Interviewer: The target is bacterial peptidyl-tRNA hydrolase, with this sequence: MDVETHDSTPGVKQVIIVNNALKLPKGKLAAQVAHAAVAAFLEADEPVQRDWLADGMPKIVLKADDEEKLLALEALAQAQAIPAYLVADAGKTVLAEGTITCLGLGPAVEDALDALTGDLKLL

The starting minibinder is: MWEEFIEILREISEDLSNISDENAEEVARNVAKRLKRIKELFKKAEEEGEEELAKMLLAFLEQIADGVEIEAQ

Predicted structure:
């Protein structure tokens, strides 16, 4: 449609992907997403960290059907030097210890994240 | 001050890594305390004229308030 390309400077965002098979309660889910966001952010280079914060911390939350998808995405992100952090449950909940609950990707260039996660649906 | 902000975020990450059904309320309180430290860091950045840092810290704090709908500031 109308091209609202303001500048060819690439934007950065973060993508959090939830293991939707787990059906976590809202509070637990929110905590896992927050953990993934912070931990992945901490792995980014400082210039990217600053850009993302200055842009208002753009992020989206997607869902995946199982933890195998999360592991595959983590490996792909790492191969591209995209910050990636898997959140595992500590085994103090109804979940088994080490259960992967979500994956934080980025902050990183939007196009790179879209290529990795474009087949996933919003939570 | 950037390094202090990053250190506080590391503390939050560690708090969240240990969350369980039994300690969730305690973890939330600890995270709230650390967010208060970030608010104090924002005020310090304003006082010291660190305008770029202050803007980034404010953006962070505003995103937390919008995304969590926390009742306590």
């Amino acid at each position: 449609m109308d091209v609202e390309t303001h500048d060819s400077t690439p934007g950065v965002k973060q993508v959090i992907i939830v293991n939707n098979a787990l059906k976590l309660p809202k509070g637990k889910l929110a905590a896992q997403v927050a953990h993934a966001a912070v931990a992945a952010f901490l792995e980014a280079d400082e210039p990217v960290q600053r850009d993302w914060l200055a842009d208002g911390m753009p992020k989206i939350v997607l869902k995946a059907d199982d933890e195998e998808k999360l592991l595959a995405l983590e490996a792909l992100a790492q191969a591209q030097a995209i910050p990636a952090y898997l959140v595992a449950d500590a085994g103090k909940t109804v979940l088994a210890e080490g259960t992967i609950t979500c994956l934080g990707l980025g902050p990183a260039v939007e196009d790179a994240l879209d290529a990795l996660t474009g087949d996933l649906k919003l939570l | 001050m950037w390094e202090e902000f990053i250190e506080i975020l590391r503390e939050i990450s560690e708090d969240l890594s240990n969350i369980s059904d039994e300690n969730a309320e305690e973890v939330a309180r600890n995270v709230a305390k650390r967010l208060k430290r970030i608010k104090e860091l924002f005020k310090k950045a304003e006082e010291e004229g660190e305008e770029e840092l202050a803007k980034m810290l404010l953006a962070f704090l505003e995103q937390i308030a919008d995304g969590v709908e926390i009742e306590a500031q």

Designer: All structures and binding effects discussed here are computed predictions, and none is a measurement.

Interviewer: The first mutant combines Ile6→Asn, Ser13→Phe and Ala59→Trp. In the binder's first helix, Ile6 rests on target Phe41 and Ser13 makes a backbone hydrogen bond to target His35. In its third, Ala59 grazes target Leu53 and Met57. What happens?

Designer: Predicted binding is reduced relative to the starting design, which remains the incumbent. No reliable binding pose emerges. Lost hydrophobic contact or crowding by the new rings could be responsible, but the replacements cannot be judged separately.

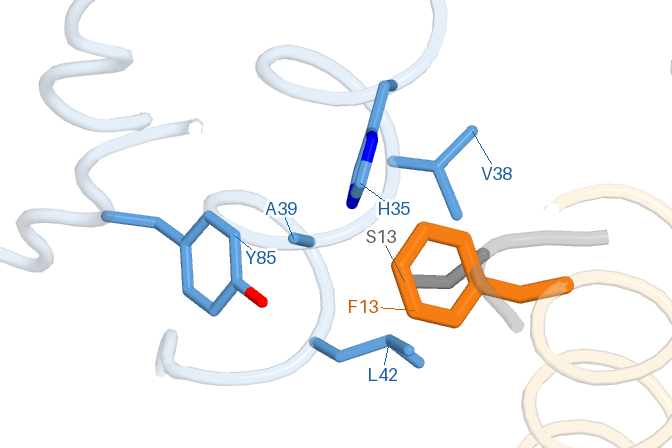
Ser13→Phe near target His35, Val38, Ala39 and Leu42, with the old side chain gray, the new one orange and target residues blue. Throughout, dashed lines are the polar contacts of just the one model drawn; a bond that most other predictions lack is treated as absent in the text.

Interviewer: What about Phe5→Leu, in the first helix, where the ring lies against target Leu53?

Designer: Predicted binding is essentially unchanged, so Phe5 stays. Leucine makes no lasting contact, and some third-helix contacts lapse. However, binder Trp2 gains a hydrogen bond to target Gln49 and binder Phe60 reaches target Phe41 and Trp52, which may compensate.

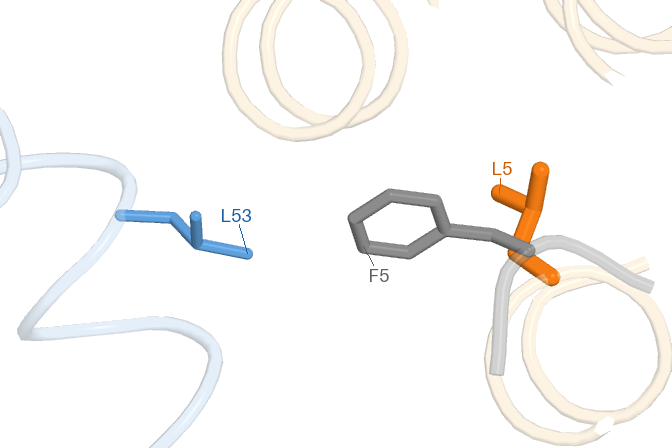
Phe5→Leu beside target Leu53.

Interviewer: Binder Gln63, in the third helix, touches target Gly56 and Met57, and hydrogen-bonds to the Gly56 backbone and to target Lys59. How does Gln63→Tyr fare?

Designer: The modelled interaction is about as strong as before, and the incumbent stands. Tyrosine lies against target Met57 and Lys59 without those hydrogen bonds, so its broad ring perhaps makes up for them.

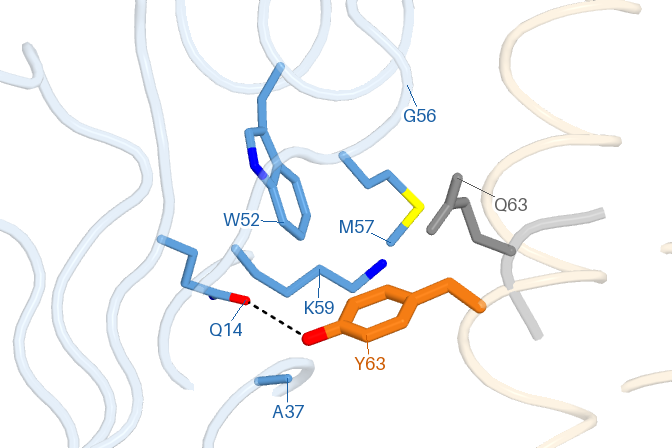
Gln63→Tyr with target residues including Gly56, Met57 and Lys59.

Interviewer: Take Arg10→Ile, Phe60→Trp and Gln63→His together. Binder Arg10 leans on target Leu42, binder Phe60 on target Leu53 and Met57, and Gln63 has the contacts just described.

Designer: This combination is predicted to weaken binding and is dropped. The binder finds no convincing placement. Tryptophan may be too large for the space phenylalanine fills, though either other replacement could be responsible.

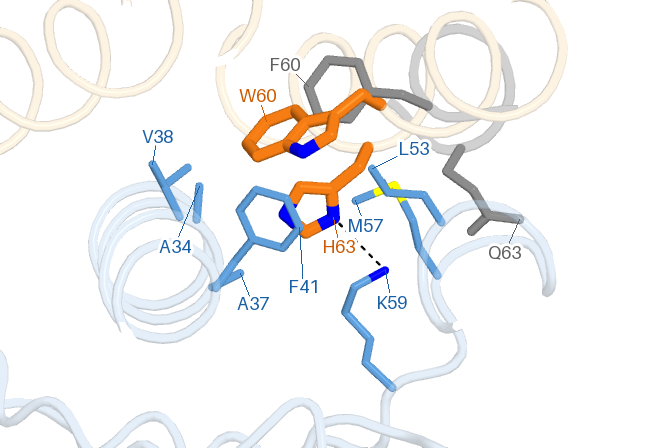
Gln63→His and Phe60→Trp with target residues including Phe41, Leu53, Met57 and Lys59.

Interviewer: And Ile6→Ala alone, at the contact with target Phe41?

Designer: The modelled interaction gets weaker, so Ile6 is retained. Again the pose is uncertain. Alanine's methyl group probably covers too little of the target's hydrophobic surface to steady the first helix.

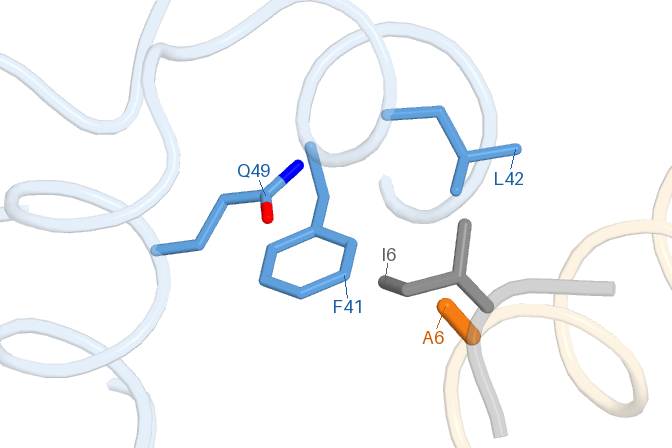
Ile6→Ala near target Phe41, Leu42 and Gln49.

Interviewer: Next come Ile6→Val, Ser20→Gly and Ala59→Val. Ile6 meets target Phe41, the binder's loop residue Ser20 touches target Lys92, and Ala59 skims target Leu53 and Met57.

Designer: Predicted binding is about the same, and none is adopted. Val6 only brushes target Leu42 and Gln49, and Gly20 target Lys92 and Thr93, while Val59 settles against target Gly56 and Met57. Gains and losses may cancel, or valine may preserve enough bulk at position 6.

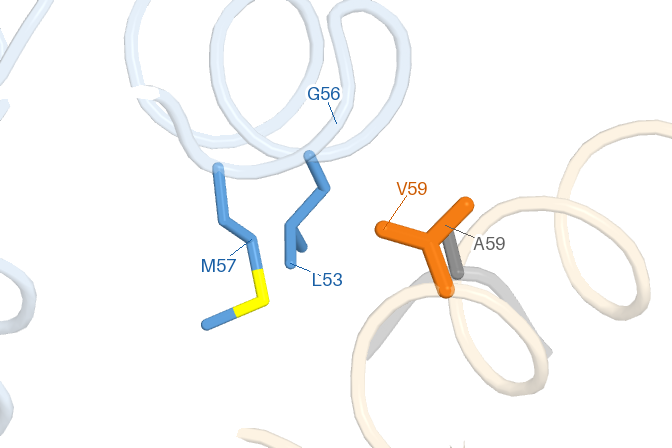
Ala59→Val near target Leu53, Gly56 and Met57.

Interviewer: Binder Leu16, in the first helix, sits against target Ala34 and His35. What does Leu16→His do?

Designer: It is expected to reduce affinity, and leucine stays. No dependable pose is found. A flat, polar imidazole is probably a poor substitute for a branched hydrocarbon against this stretch of target helix.

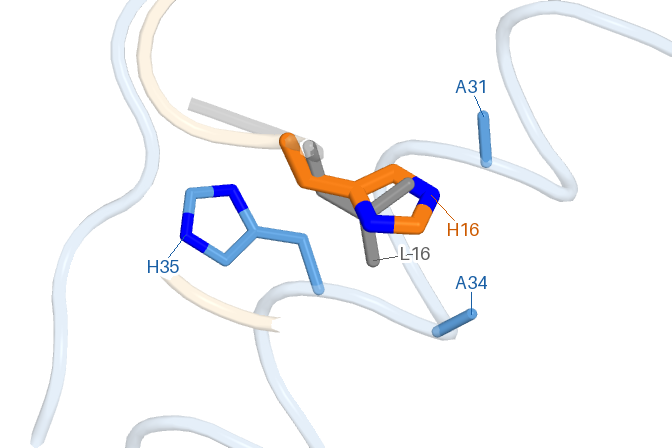
Leu16→His near target Ala31, Ala34 and His35.

Interviewer: What of Gln63→Asp, where glutamine hydrogen-bonds to target Gly56 and Lys59 and touches Met57?

Designer: Predicted binding is improved, and this mutant becomes the incumbent. Aspartate gives up target Gly56 but still touches Met57 and forms a salt bridge with Lys59. Pairing a negative charge with that lysine plausibly offers more than the neutral hydrogen bonds.

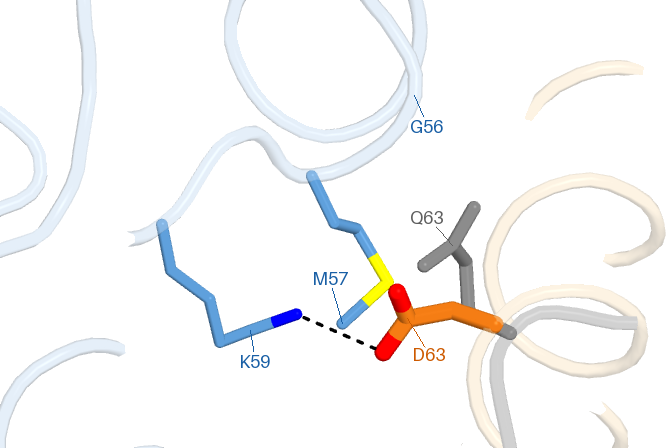
Gln63→Asp beside target Gly56, Met57 and Lys59.

Interviewer: Suppose Asp63→Ser follows, replacing the residue that touches target Met57 and pairs with Lys59.

Designer: The modelled interaction gets weaker, so Asp63 is kept. Serine retains the contact with target Met57 but loses the salt bridge, supporting the inference that charge explains aspartate's advantage.

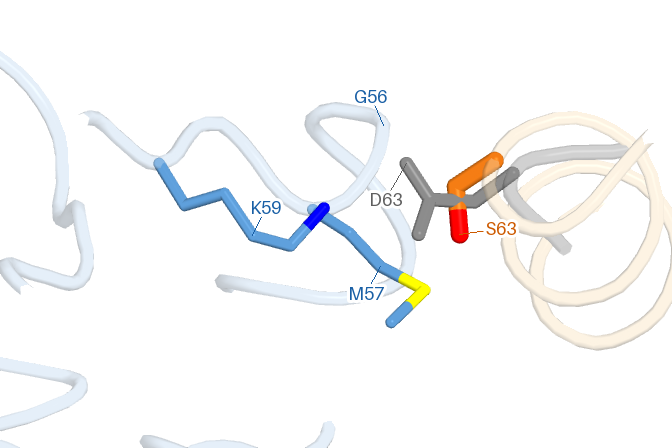
Asp63→Ser beside target Gly56, Met57 and Lys59.

Interviewer: Binder Ser17, in the first helix, is only just in reach of target His35 and Ala90. Does Ser17→Gln matter?

Designer: Predicted binding is effectively unchanged, and serine remains. The longer glutamine rests on target His35, but that extra contact apparently adds little.

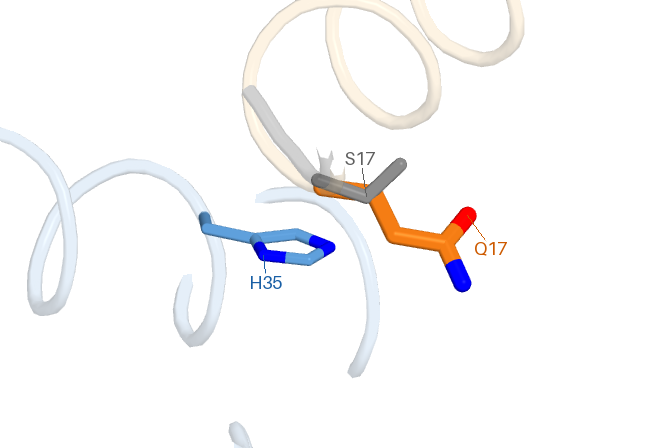
Ser17→Gln beside target His35.

Interviewer: How about Ser13→Val? The incumbent's serine hydrogen-bonds to target His35.

Designer: This replacement is predicted to strengthen binding greatly, giving a new incumbent. Valine nestles against target Val38, Ala39 and Leu42, and the pose shifts. Binder Trp2 reaches target Phe41, binder Leu9 meets target Val38, and binder Ser17 hydrogen-bonds to target Tyr85. Meanwhile, binder Phe5 leaves target Leu53 and binder Leu16 leaves target Ala34.

A compact hydrophobic group probably suits this nonpolar patch better than a hydroxyl. The earlier Phe13 may have been too bulky, but it was never tried alone.

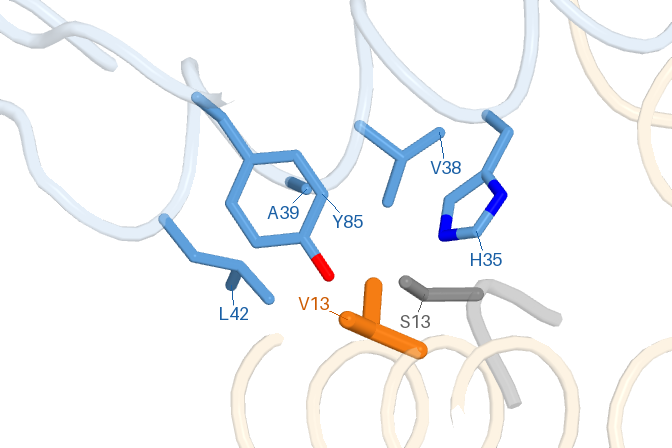
Ser13→Val near target His35, Val38, Ala39, Leu42 and Tyr85.

Interviewer: In the binder's third helix, Met56 lies across target Arg50, Leu53 and Ala54. What follows from Met56→Gln?

Designer: Predicted binding is reduced, and the incumbent holds. Glutamine keeps those neighbours and adds a hydrogen bond to the backbone of target Arg50, yet binder Ile19, Ala72 and Gln73 all lose contact with target Lys92. Those distant losses, or a polar amide against target Leu53, may outweigh the new bond.

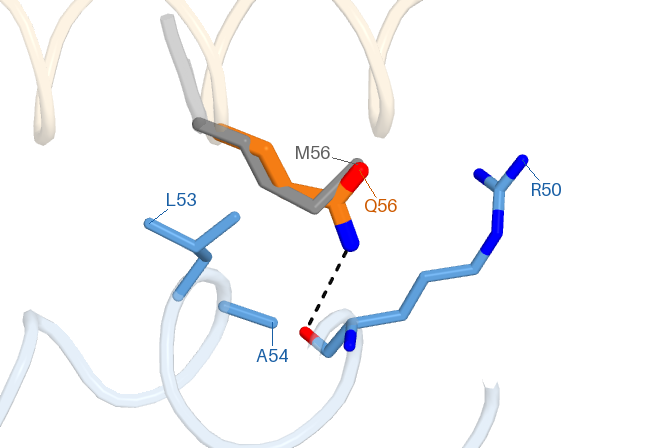
Met56→Gln beside target Arg50, Leu53 and Ala54.

Interviewer: Now Met56→Gln comes with Ser20→Asp and Gly67→Met. Met56 has those same contacts, Ser20 currently has no stable partner, and Gly67, in the third helix, grazes target Ala31 and Ala34.

Designer: Together they are expected to enhance affinity, and all three enter the incumbent. Asp20 touches target Lys92, Gln56 rests on target Leu53 and Ala54, and Met67 covers target Ala30 and Ala34. The first helix readjusts: Phe5 meets target Phe41 and Leu53, and Leu16 regains target Ala34, while Trp2 and Ile6 leave target Phe41 and Val13 leaves target Leu42.

Methionine may fill space that glycine leaves empty, and aspartate may benefit from the nearby positive charge. Since Gln56 alone is unfavorable, the gain probably comes from one or both companions, but neither is isolated.

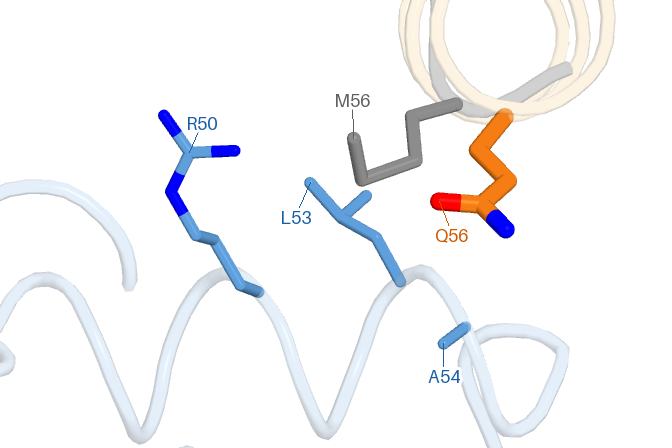
Met56→Gln in the combined mutant, with target Arg50, Leu53 and Ala54.

Interviewer: Near the end of the third helix, binder Glu71 touches target Gly27, Lys28 and Ala31 and hydrogen-bonds to the Lys28 backbone. What does Glu71→Ile bring?

Designer: Predicted binding is virtually unchanged, so Glu71 stays. Isoleucine keeps target Gly27 and Ala31 but lets go of Lys28, suggesting that the hydrogen bond is dispensable.

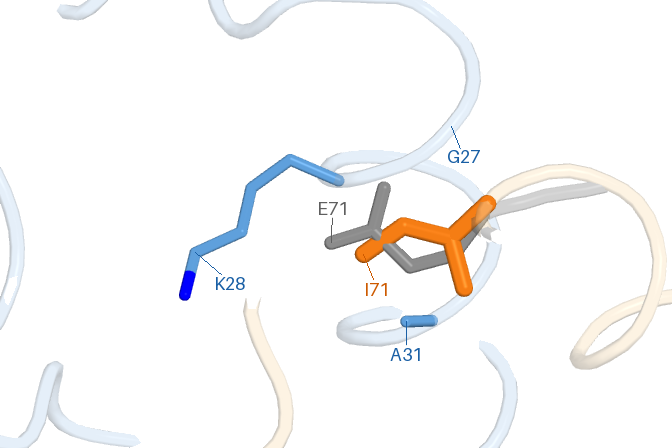
Glu71→Ile beside target Gly27, Lys28 and Ala31.

Interviewer: Consider Ala59→Thr, Leu61→Ile and Ile70→Met, all in the third helix. Ala59 brushes target Met57, Leu61 has no regular target contact, and Ile70 rests on target Lys26 and Ala30.

Designer: The modelled interaction gets much weaker, and the mutant is discarded. Thr59 sits against target Met57, Ile61 still has no partner, Met70 keeps the same neighbours, and binder Phe5 loses target Leu53. These modest changes don't explain so large a drop. Threonine and isoleucine branch close to the backbone and might disturb the helix, but that is conjecture.

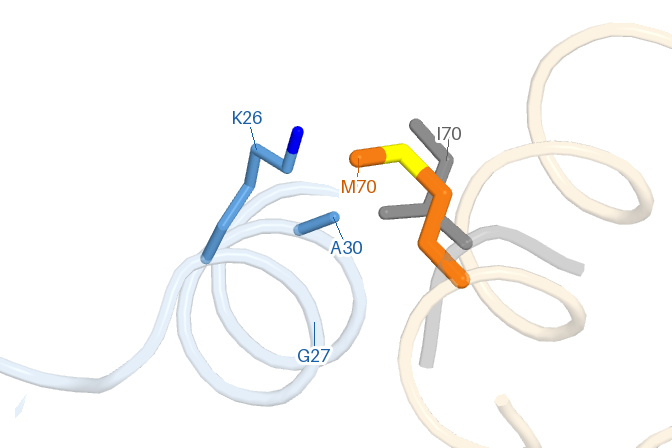
Ile70→Met near target Lys26, Gly27 and Ala30.

Interviewer: Another third-helix mutant has Ile64→Met, Asp66→Gly and Ile70→Met. Ile64 contacts target Ala34 and Val38, Asp66 has no consistent partner, and Ile70 meets target Lys26 and Ala30.

Designer: It is predicted to weaken binding, leaving the incumbent in place. Met64 hardly reaches target Ala34, and neither Gly66 nor Met70 holds a contact. Binder Gln56 gains hydrogen bonds to target Arg50, but binder Phe60 loses target Phe41 and Trp52, and binder Ile19 loses target Ala31.

Looser hydrophobic packing is a plausible cause, and glycine tends to destabilize helices. Met70 appears in this mutant and the previous one, but never alone, so its role is unresolved.

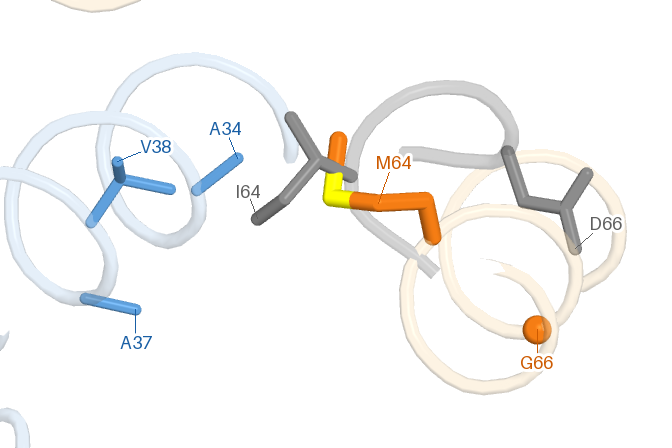
Ile64→Met and Asp66→Gly near target Ala34, Ala37 and Val38.

Interviewer: And Glu71→Asp, shortening the residue that touches target Gly27 and Ala31 and bonds to the Lys28 backbone?

Designer: No real change in affinity is expected, and glutamate is retained. Aspartate keeps target Gly27 and Ala31 but loses Lys28, while binder Ile19 slips off target Ala31. As with isoleucine, the position seems tolerant.

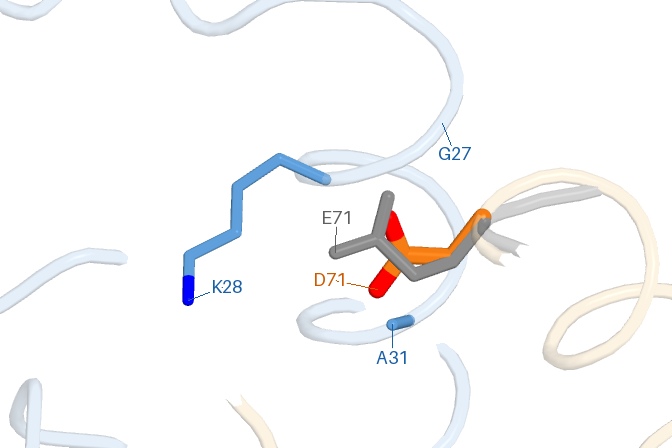
Glu71→Asp beside target Gly27, Lys28 and Ala31.

Interviewer: Which design comes out best overall?

Designer: The one carrying Ser13→Val, Ser20→Asp, Met56→Gln, Gln63→Asp and Gly67→Met. Its predicted binding is greatly improved over the start, and its interface is modelled with confidence. Its sequence is: MWEEFIEILREIVEDLSNIDDENAEEVARNVAKRLKRIKELFKKAEEEGEEELAKQLLAFLEDIADMVEIEAQ

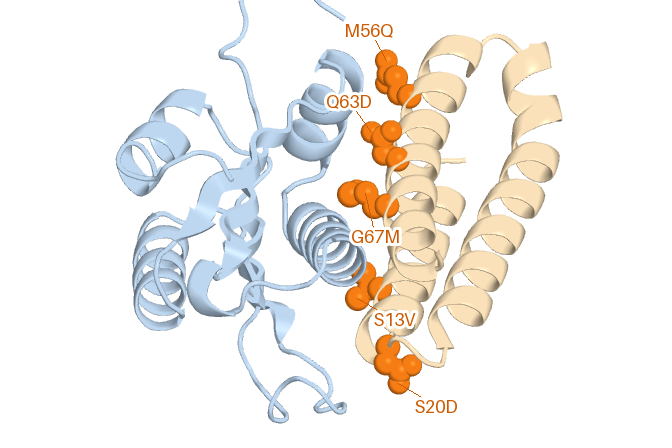
The final complex, with the target pale blue, the binder pale orange and side chains that differ from the start as orange spheres.

Interviewer: What does this target want from a binder?

Designer: The predictions favor hydrophobic coverage of the target helix running from Ala30 to Leu42, and of nearby Leu53. In the binder's first helix, that means compact valine at 13, leucine at 9 and 16, and a branched hydrophobic residue at 6, with Trp2 and Phe5 extending the surface. The third helix contributes Phe60, Ile64, Met67 and Ile70, though none is tested alone.

Acidic residues near target lysines also appear useful. Binder Asp21 pairs with target Lys28, and binder Asp20 adjoins target Lys92. Binder Asp63 is favored when it pairs with target Lys59, although that salt bridge is not evident in the final model. Binder positions 5, 17 and 71 tolerate the alternatives tried.

The predictions argue against alanine at binder position 6, histidine at 16, serine at 63 and glutamine at 56 on its own. More tentatively, they discourage bulkier rings at 13, 59 and 60, and the third-helix combinations containing Met70. They favor close nonpolar fit and well-placed charge over simply adding hydrogen bonds.